# Reshaping a nanobody against a Eubacteriales transcriptional regulator

The starting design is a 116-residue nanobody with no well-defined position on its target, a predicted transcriptional regulator from Eubacteriales. All structures and binding outcomes here are computed, not measured.

Target sequence: MAISYKKLWKMLIDKDLSKTELTRIAGLSTNAMAKLGRNEDVRVTTLEKLCTTLDCKLDDIVEFIPDQQQSERGD

Starting nanobody: EVQLVESGGGLVQAGGSLGLSCSASGLTSNFLYLGWYRQAPGKQREFVARIFSVGITMYADTVKGRFTISRDNAKNTVYLQMNSLKPEDTAVYYCSSRYLSGARYWGQGTLVTVSS

In silico complex, binder last:
């Protein structure tokens, strides 16, 4: 199971927010932000902070990609 | 509807100080940030400072240490204190708001002229 935060980055562009600004307003650590940038696992509390700050749902920022389907999609 | 009105612009000597204010009527609690932008003649409008609804402030590198943004929540007013002014700070200063929805509003601007 692969994780993608692509939707999050698109949302930041739409809202004219930098990653630095998001880190500060959501109260994230730099390590948590780095993991998001690398599409790695983060704590559920990190996801909660993001959704609260951005007034959105988890589905708006996180996507799960089944491992068997990744090579077939070419993304 | 959101209306932003700037005041406090004027002529000031280099090294001097000037305070700007922006009255925000119709501002709802779901705003993302309020801020100041500026546009010198013949230049693109540039970011100066913003204050997020949660109280975090951000500044352009060119104004850090000289400018301070603050907000009076009770009056829906945002302020920009400008110290150690330079001729390069001469511009029309615009107040702006951004909402979580993506909506953005602009004031009409106030002219700041810094003479050498």
């Amino acid at each position: 199971m692969a994780i993608s935060y692509k939707k999050l980055w698109k949302m930041l562009i739409d809202k004219d927010l930098s990653k630095t600004e998001l880190t500060r307003i959501a109260g994230l650590s730099t390590n948590a932000m780095a993991k998001l940038g690398r599409n790695e696992d983060v704590r559920v509390t990190t996801l909660e902070k993001l959704c609260t700050t951005l007034d959105c749902k988890l589905d708006d920022i996180v996507e799960f990609i089944p491992d068997q389907q990744q090579s077939e999609r070419g993304d | 509807e959101v209306q932003l009105v700037e005041s406090g612009g004027g002529l000031v000597q280099a090294g001097g100080s000037l305070g700007l204010s922006c009255s925000a009527s119709g501002l709802t609690s779901n705003f993302l940030y309020l801020g100041w932008y500026r546009q010198a003649p013949g230049k693109q409008r540039e970011f100066v400072a913003r204050i997020f609804s949660v109280g975090i402030t951000m500044y352009a590198d060119t104004v850090k240490g000289r400018f301070t943004i603050s907000r009076d929540n009770a009056k829906n007013t945002v302020y920009l204190q400008m110290n150690s002014l330079k001729p390069e700070d001469t511009a029309v200063y615009y107040c702006s708001s951004r909402y979580l929805s993506g909506a953005r509003y602009w004031g009409q601007g106030t002219l700041v002229t810094v003479s050498s």

Residues are numbered sequentially along each chain, without an antibody numbering scheme. Every substitution is in the nanobody, whose binding loops are CDR1, CDR2 and CDR3. Each variant is made from the running best and compared with it.

## Ile56→Phe

Ile56→Phe in CDR2 is predicted to be harmful. A branched hydrophobic side chain becomes a larger aromatic one, but neither design sits reliably on the target, so contacts cannot explain the decline. Ile56 stays.

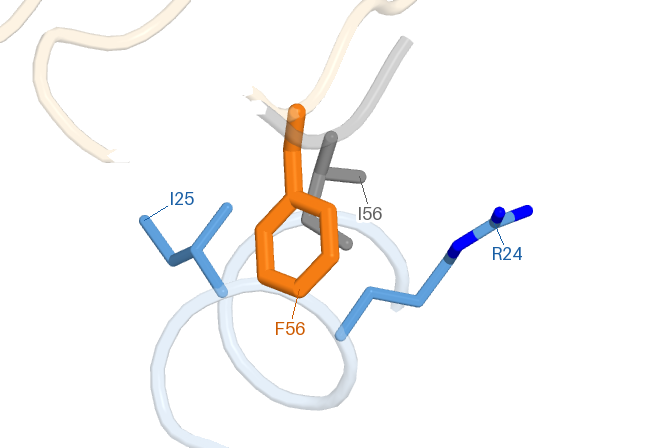
Ile56→Phe near target Arg24 and Ile25, with the old side chain gray, the new one orange and target residues blue. Each close-up shows one of several predicted models, with close polar atoms joined by dashes; a bond that most other predictions lack is treated as absent in the text.

## Arg50→Asp

Computed binding goes down with Arg50→Asp. This CDR2 substitution shortens the side chain and reverses its charge. With the placement still uncertain, no particular interaction can be blamed, and Arg50 is kept.

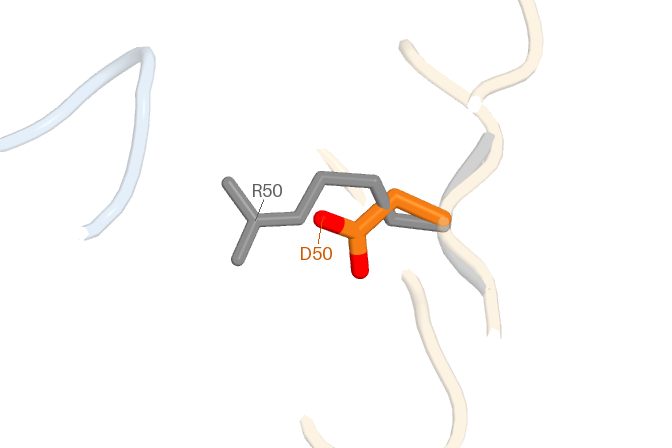
Arg50→Asp, with the old binder laid onto the new pose and no target residue close enough to draw.

## Ile56→Thr

Ile56→Thr is predicted to be harmless, scoring about level with the start. Threonine keeps isoleucine's branching while being smaller and more polar. The nanobody remains unsettled, and the substitution is not adopted.

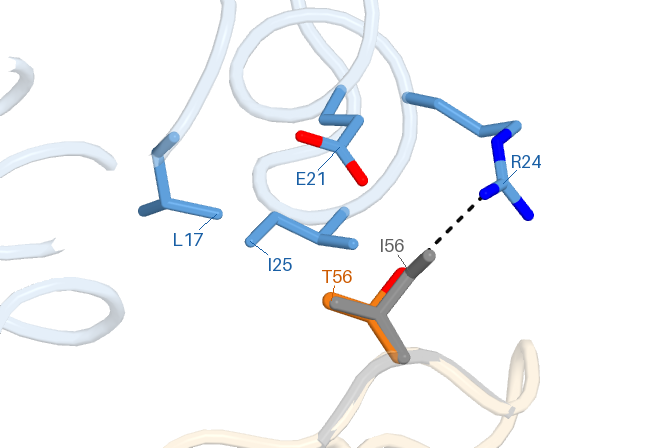
Ile56→Thr with target Leu17, Glu21, Arg24 and Ile25, the old binder laid onto the new pose.

## Leu32→Tyr + Arg104→Val

Leu32→Tyr + Arg104→Val scores below the running best. CDR1 gains a hydroxyl-bearing ring and CDR3 loses a positive charge. There are no dependable contacts to separate their effects, and both are dropped.

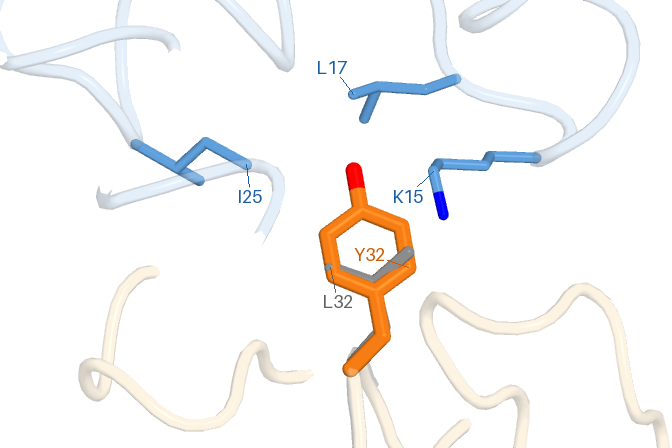
Leu32→Tyr near target Lys15, Leu17 and Ile25.

## Phe52→Leu + Arg98→Lys

With Phe52→Leu + Arg98→Lys, the nanobody is predicted to bind more weakly. Position 52 in CDR2 stays hydrophobic and position 98 in CDR3 stays positive, but both change shape. The uncertain structures offer no explanation, and neither substitution is kept.

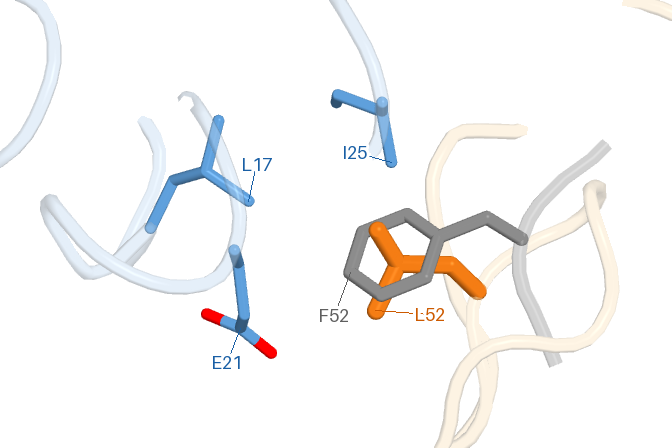
Phe52→Leu near target Leu17, Glu21 and Ile25.

## Tyr33→Asn + Leu100→Glu

Tyr33→Asn + Leu100→Glu makes binding less likely, by the model. A CDR1 ring shrinks to a small amide, and a hydrophobic CDR3 residue becomes acidic. Again there is no reliable interface to interpret, and the start remains the running best.

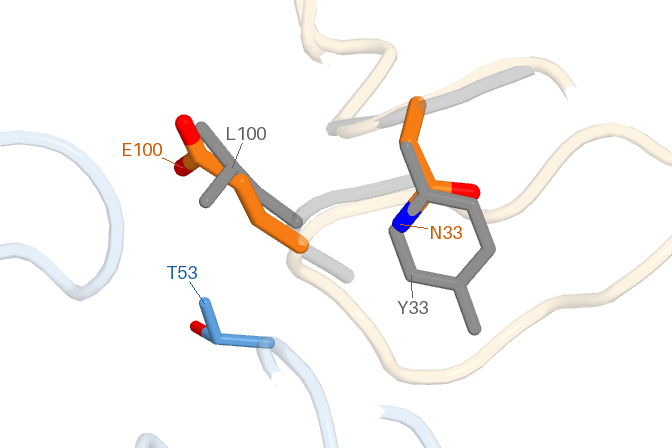
Tyr33→Asn + Leu100→Glu with target Thr53, the old binder laid onto the new pose.

## Val54→Met + Met58→Ser

Val54→Met + Met58→Ser is predicted to be helpful, and the nanobody now takes a definite position. In CDR2, Met54 rests against target Ile25, while Ser58 lies against target Glu21 and hydrogen-bonds to it.

Both pairings make chemical sense: flexible methionine can fit around a hydrophobic side chain on a helix, and serine's hydroxyl can donate a hydrogen bond to a carboxylate. Neither can be credited alone, and both enter the running best.

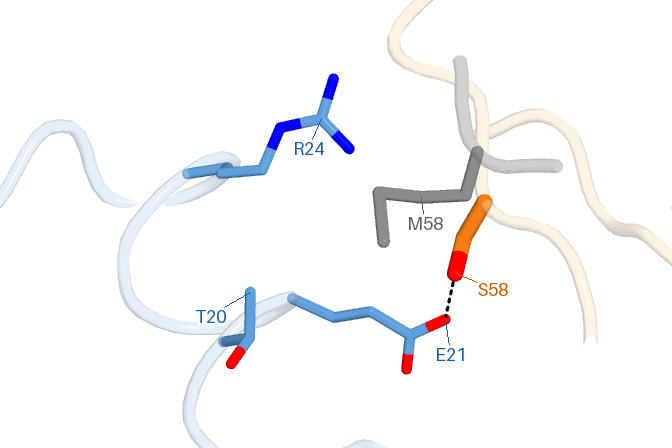
Met58→Ser near target Thr20, Glu21 and Arg24.

## Ser58→Asp

Ser58→Asp lowers computed binding. Serine's hydrogen-bond donor gives way to a negative charge where the binder meets target Glu21, and the placement becomes uncertain again. Repulsion between the carboxylates is a plausible cause. Ser58 stays.

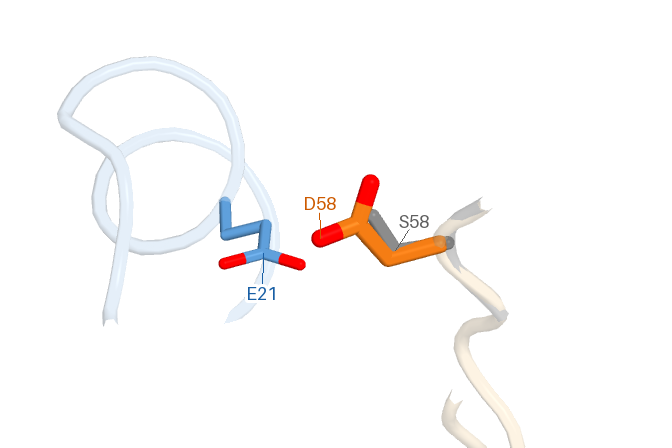
Ser58→Asp with target Glu21, the variant laid onto the earlier design's pose.

## Leu100→Gln

Computed binding is about unchanged by Leu100→Gln. Leucine touches target Leu54 and Asp55. Glutamine keeps the Asp55 contact, loses Leu54 and adds a hydrogen bond to the backbone of target Thr53, so gain and loss may cancel. Both residues hydrogen-bond to target Lys15 through their own backbone, which needs no particular side chain. The running best keeps Leu100.

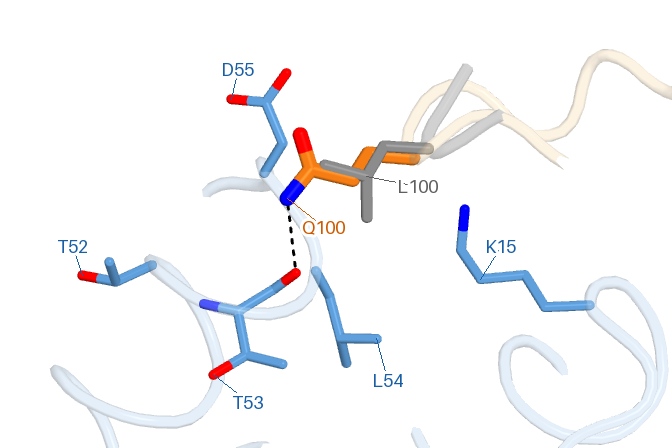
Leu100→Gln near target Lys15, Thr53, Leu54 and Asp55.

## Phe52→Tyr + Ser101→Gln

Phe52→Tyr + Ser101→Gln scores far below the running best and loses its defined placement. Phe52 nestles among target Leu17, Glu21 and Ile25, whereas Ser101 in CDR3 only grazes target Lys15. An added hydroxyl may fit poorly in the ring's largely hydrophobic surroundings, though the longer glutamine could also contribute. Neither is retained.

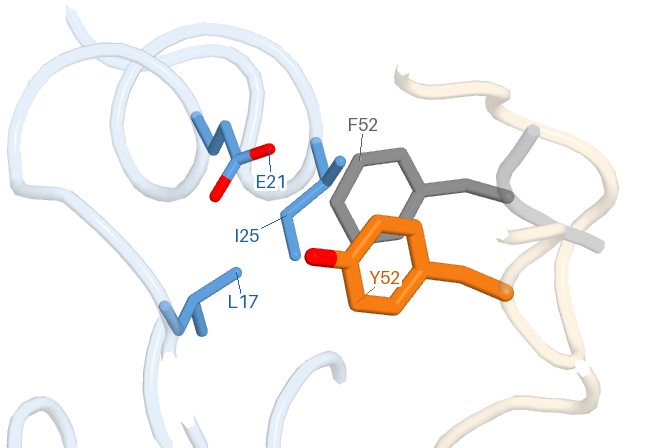
Phe52→Tyr near target Leu17, Glu21 and Ile25.

## Leu32→Arg + Tyr33→Lys

Leu32→Arg + Tyr33→Lys is predicted to be very harmful. In the running best, both residues touch target Leu17, Leu32 also touches target Lys15, and Tyr33 hydrogen-bonds to that lysine's backbone. The variant has no reliable position. Two positive side chains probably suit this patch poorly, since it offers a leucine and another positive charge. The pair is dropped.

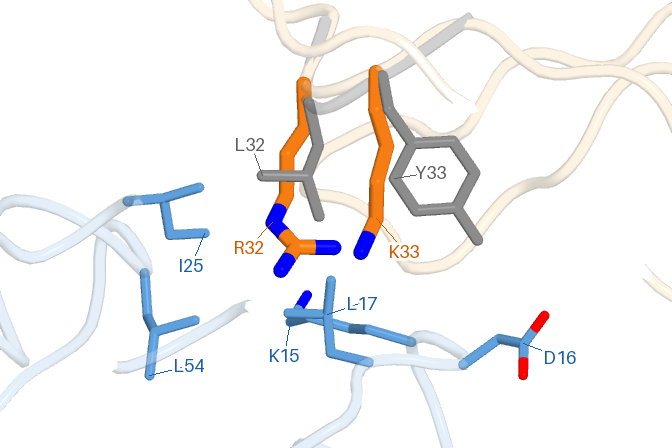
Leu32→Arg + Tyr33→Lys with target Lys15, Asp16, Leu17, Ile25 and Leu54, the variant laid onto the earlier design's pose.

## Leu32→Phe + Leu100→Tyr

With Leu32→Phe + Leu100→Tyr, the nanobody is predicted to bind more tightly. Phe32 keeps leucine's contacts with target Lys15 and Leu17 and also reaches Ile25 and Leu54. Tyr100 preserves the backbone hydrogen bond to target Lys15 and the contacts with Leu54 and Asp55.

The added contacts suggest that the ring at 32 covers the hydrophobic patch more fully, although no variant isolates its effect. Both substitutions are carried forward.

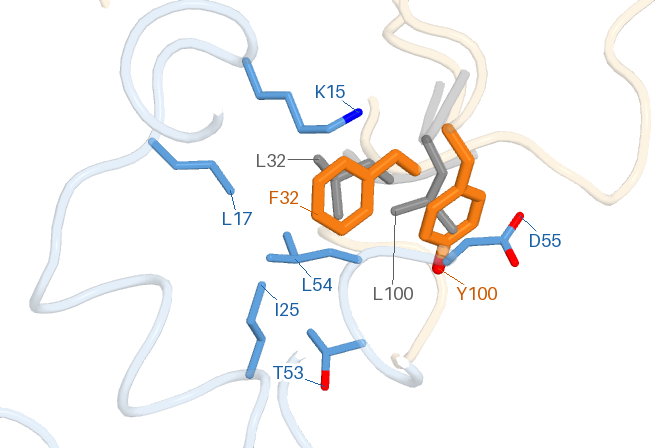
Leu32→Phe + Leu100→Tyr near target Lys15, Leu17, Ile25, Leu54 and Asp55.

## Arg98→Leu

Computed binding goes up sharply with Arg98→Leu, which joins the running best. Arginine lies against target Lys15 and hydrogen-bonds to the backbone of target Asp14. Leucine keeps only the Lys15 contact, and elsewhere binder Arg50 loses its packing against target Glu21.

Lost contacts alone do not explain a gain, but charge may. Leucine removes a positive charge from beside Lys15 and can still lie along the lysine's hydrocarbon stem. That relief plausibly outweighs the hydrogen bond.

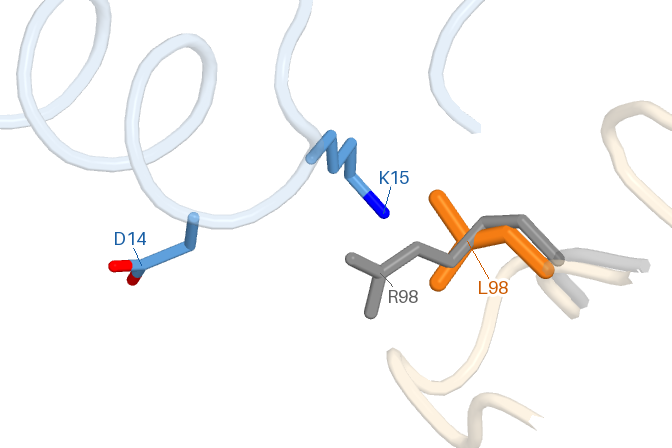
Arg98→Leu near target Asp14 and Lys15.

## Ser58→Arg

The Ser58→Arg variant is predicted to bind much more weakly. Arginine touches target Glu21 but forms no salt bridge, and serine's hydrogen bond is gone. A new contact between binder Tyr33 and target Leu17 does not compensate. The cost may come from partly burying a charge that fails to pair with its neighbour. Ser58 is kept.

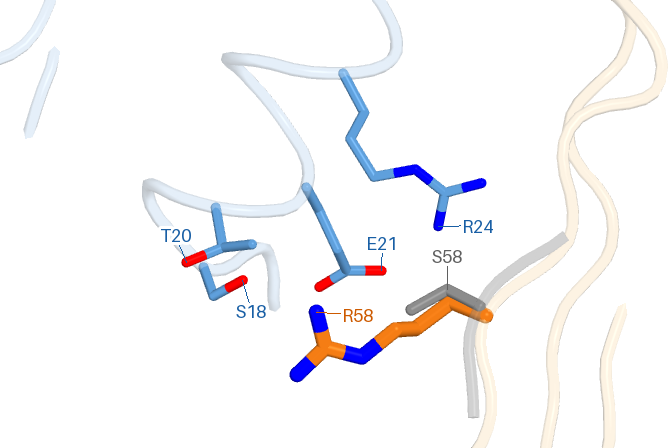
Ser58→Arg near target Ser18, Thr20, Glu21 and Arg24.

## Tyr33→Met + Arg50→Lys

Tyr33→Met + Arg50→Lys makes binding far less likely, by the model. Met33 loses tyrosine's hydrogen bond to the target Lys15 backbone and finds no consistent contact. Lys50 retains arginine's salt bridge to target Glu21 and hydrogen bond to the Asp16 backbone, but loses the Asp16 salt bridge.

Binder Arg104 picks up a salt bridge to target Asp16, while binder Tyr37 and Phe32 lose their packing against target Asp16 and Leu54, respectively. Arginine's broad charged tip probably spans two acids better than lysine's, though either substitution could drive the decline. Both are dropped.

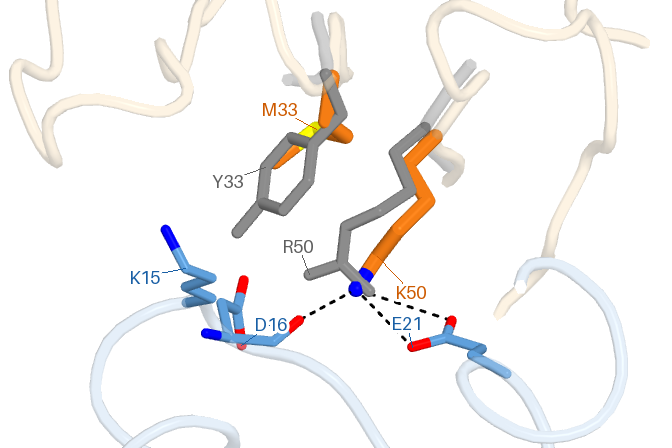
Tyr33→Met + Arg50→Lys near target Lys15, Asp16 and Glu21.

## Phe52→Leu

On its own, Phe52→Leu sends computed binding down steeply. Phenylalanine touches target Leu17, Glu21 and Ile25, but leucine reaches only Ile25, and binder Phe32 and Met54 both lose contact with that isoleucine.

Binder Arg50 gains contact with target Leu17, and Ser58 gains a hydrogen bond to target Arg24, without making up the loss. The ring appears to support a whole hydrophobic cluster, so Phe52 stays.

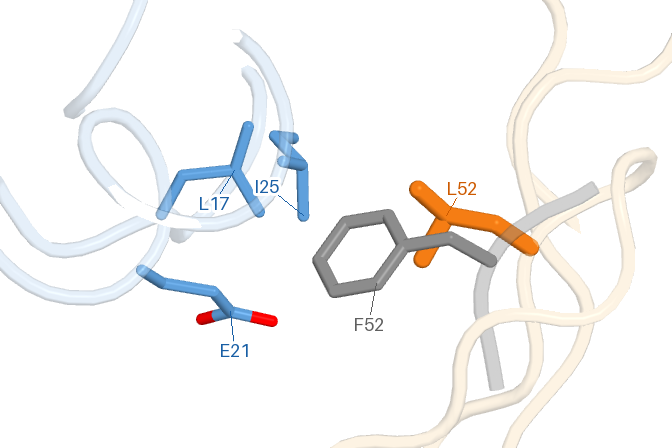
Phe52→Leu beside target Leu17, Glu21 and Ile25.

## Arg50→Glu + Tyr100→Arg

Arg50→Glu + Tyr100→Arg is predicted to be strongly harmful, leaving no dependable placement. Glutamate puts a negative charge where Arg50 pairs with target Asp16 and Glu21. Arginine replaces a ring that rests on target Leu54 and Asp55, bringing positive charge near Lys15. Repulsion at 50 would agree with the earlier Arg50→Asp result, but both changes may matter, and neither is kept.

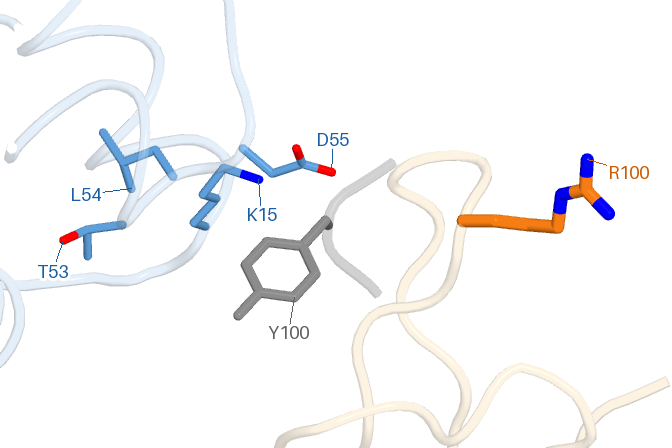
Tyr100→Arg with target Lys15, Thr53, Leu54 and Asp55, the variant laid onto the earlier design's pose.

## Ser58→Trp

Ser58→Trp scores about level with the running best. Tryptophan gives up the hydrogen bond to target Glu21 but spreads across Thr20, Glu21 and Arg24. Binder Tyr33 and Arg50 gain packing against target Leu17, and Arg50 against Glu21 as well.

In exchange, binder Met54 leaves target Ile25, and the backbone of binder Thr57 loses its hydrogen bond to target Arg24. These shifts seem to balance, which suggests that bulk alone does not explain arginine's result here. Ser58 remains.

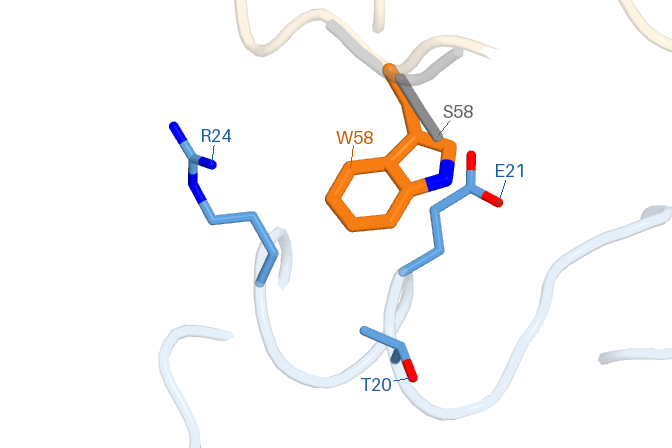
Ser58→Trp near target Thr20, Glu21 and Arg24.

## Tyr33→Phe

The Tyr33→Phe variant is predicted to bind more weakly. Removing only the hydroxyl abolishes the hydrogen bond to the backbone of target Lys15, and the remaining ring hardly reaches that residue. This points to the hydroxyl as a useful part of Tyr33, which is retained.

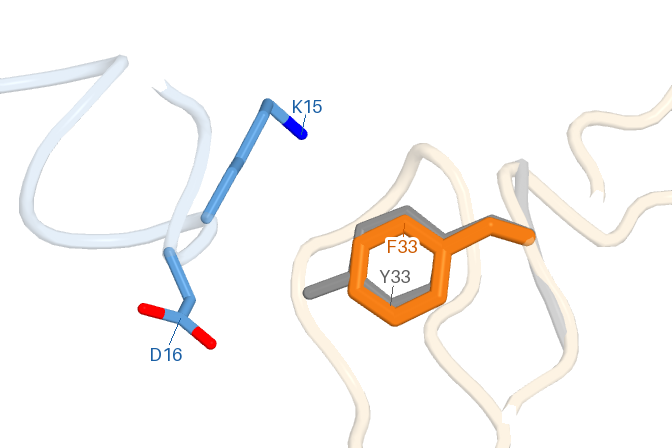
Tyr33→Phe near target Lys15 and Asp16.

## The overall best design

The overall best carries Leu32→Phe + Val54→Met + Met58→Ser + Arg98→Leu + Leu100→Tyr. It scores far above the start and has a confidently predicted interface.

Final sequence: EVQLVESGGGLVQAGGSLGLSCSASGLTSNFFYLGWYRQAPGKQREFVARIFSMGITSYADTVKGRFTISRDNAKNTVYLQMNSLKPEDTAVYYCSSLYYSGARYWGQGTLVTVSS

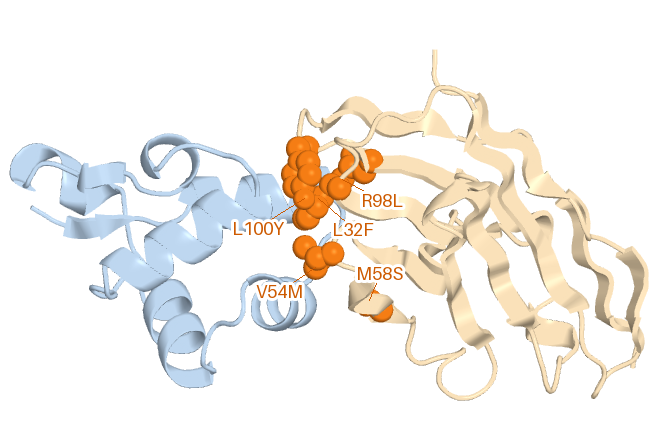
The whole final complex, with the target pale blue, the binder pale orange and side chains that differ from the start shown as orange spheres.

## What this target wants from a binder

The predictions favor hydrophobic cover over target Leu17, Ile25 and Leu54. Binder Phe32 and Phe52 supply the rings, with Met54 and Ile56 also against Ile25. At 52, avoid leucine; tyrosine also fares poorly, though it appears only in a pair.

Around target Asp16 and Glu21, they favor arginine at binder position 50, where it pairs with both acids, and disfavor a negative charge. Framework Tyr37 adds a hydrogen bond to Asp16, and the Thr57 backbone adds one to target Arg24, though neither position is varied. Position 58 accepts uncharged serine or tryptophan, while aspartate and arginine both lower computed binding.

Around target Lys15, they favor tyrosine at binder position 33 for its hydroxyl and uncharged leucine at 98. Position 100 bonds through its backbone and seems more permissive, accommodating leucine, glutamine or tyrosine. Positive side chains near this lysine are best avoided: paired substitutions at 32, 33 and 100 suggest it, and Arg98→Leu gives the clearest evidence.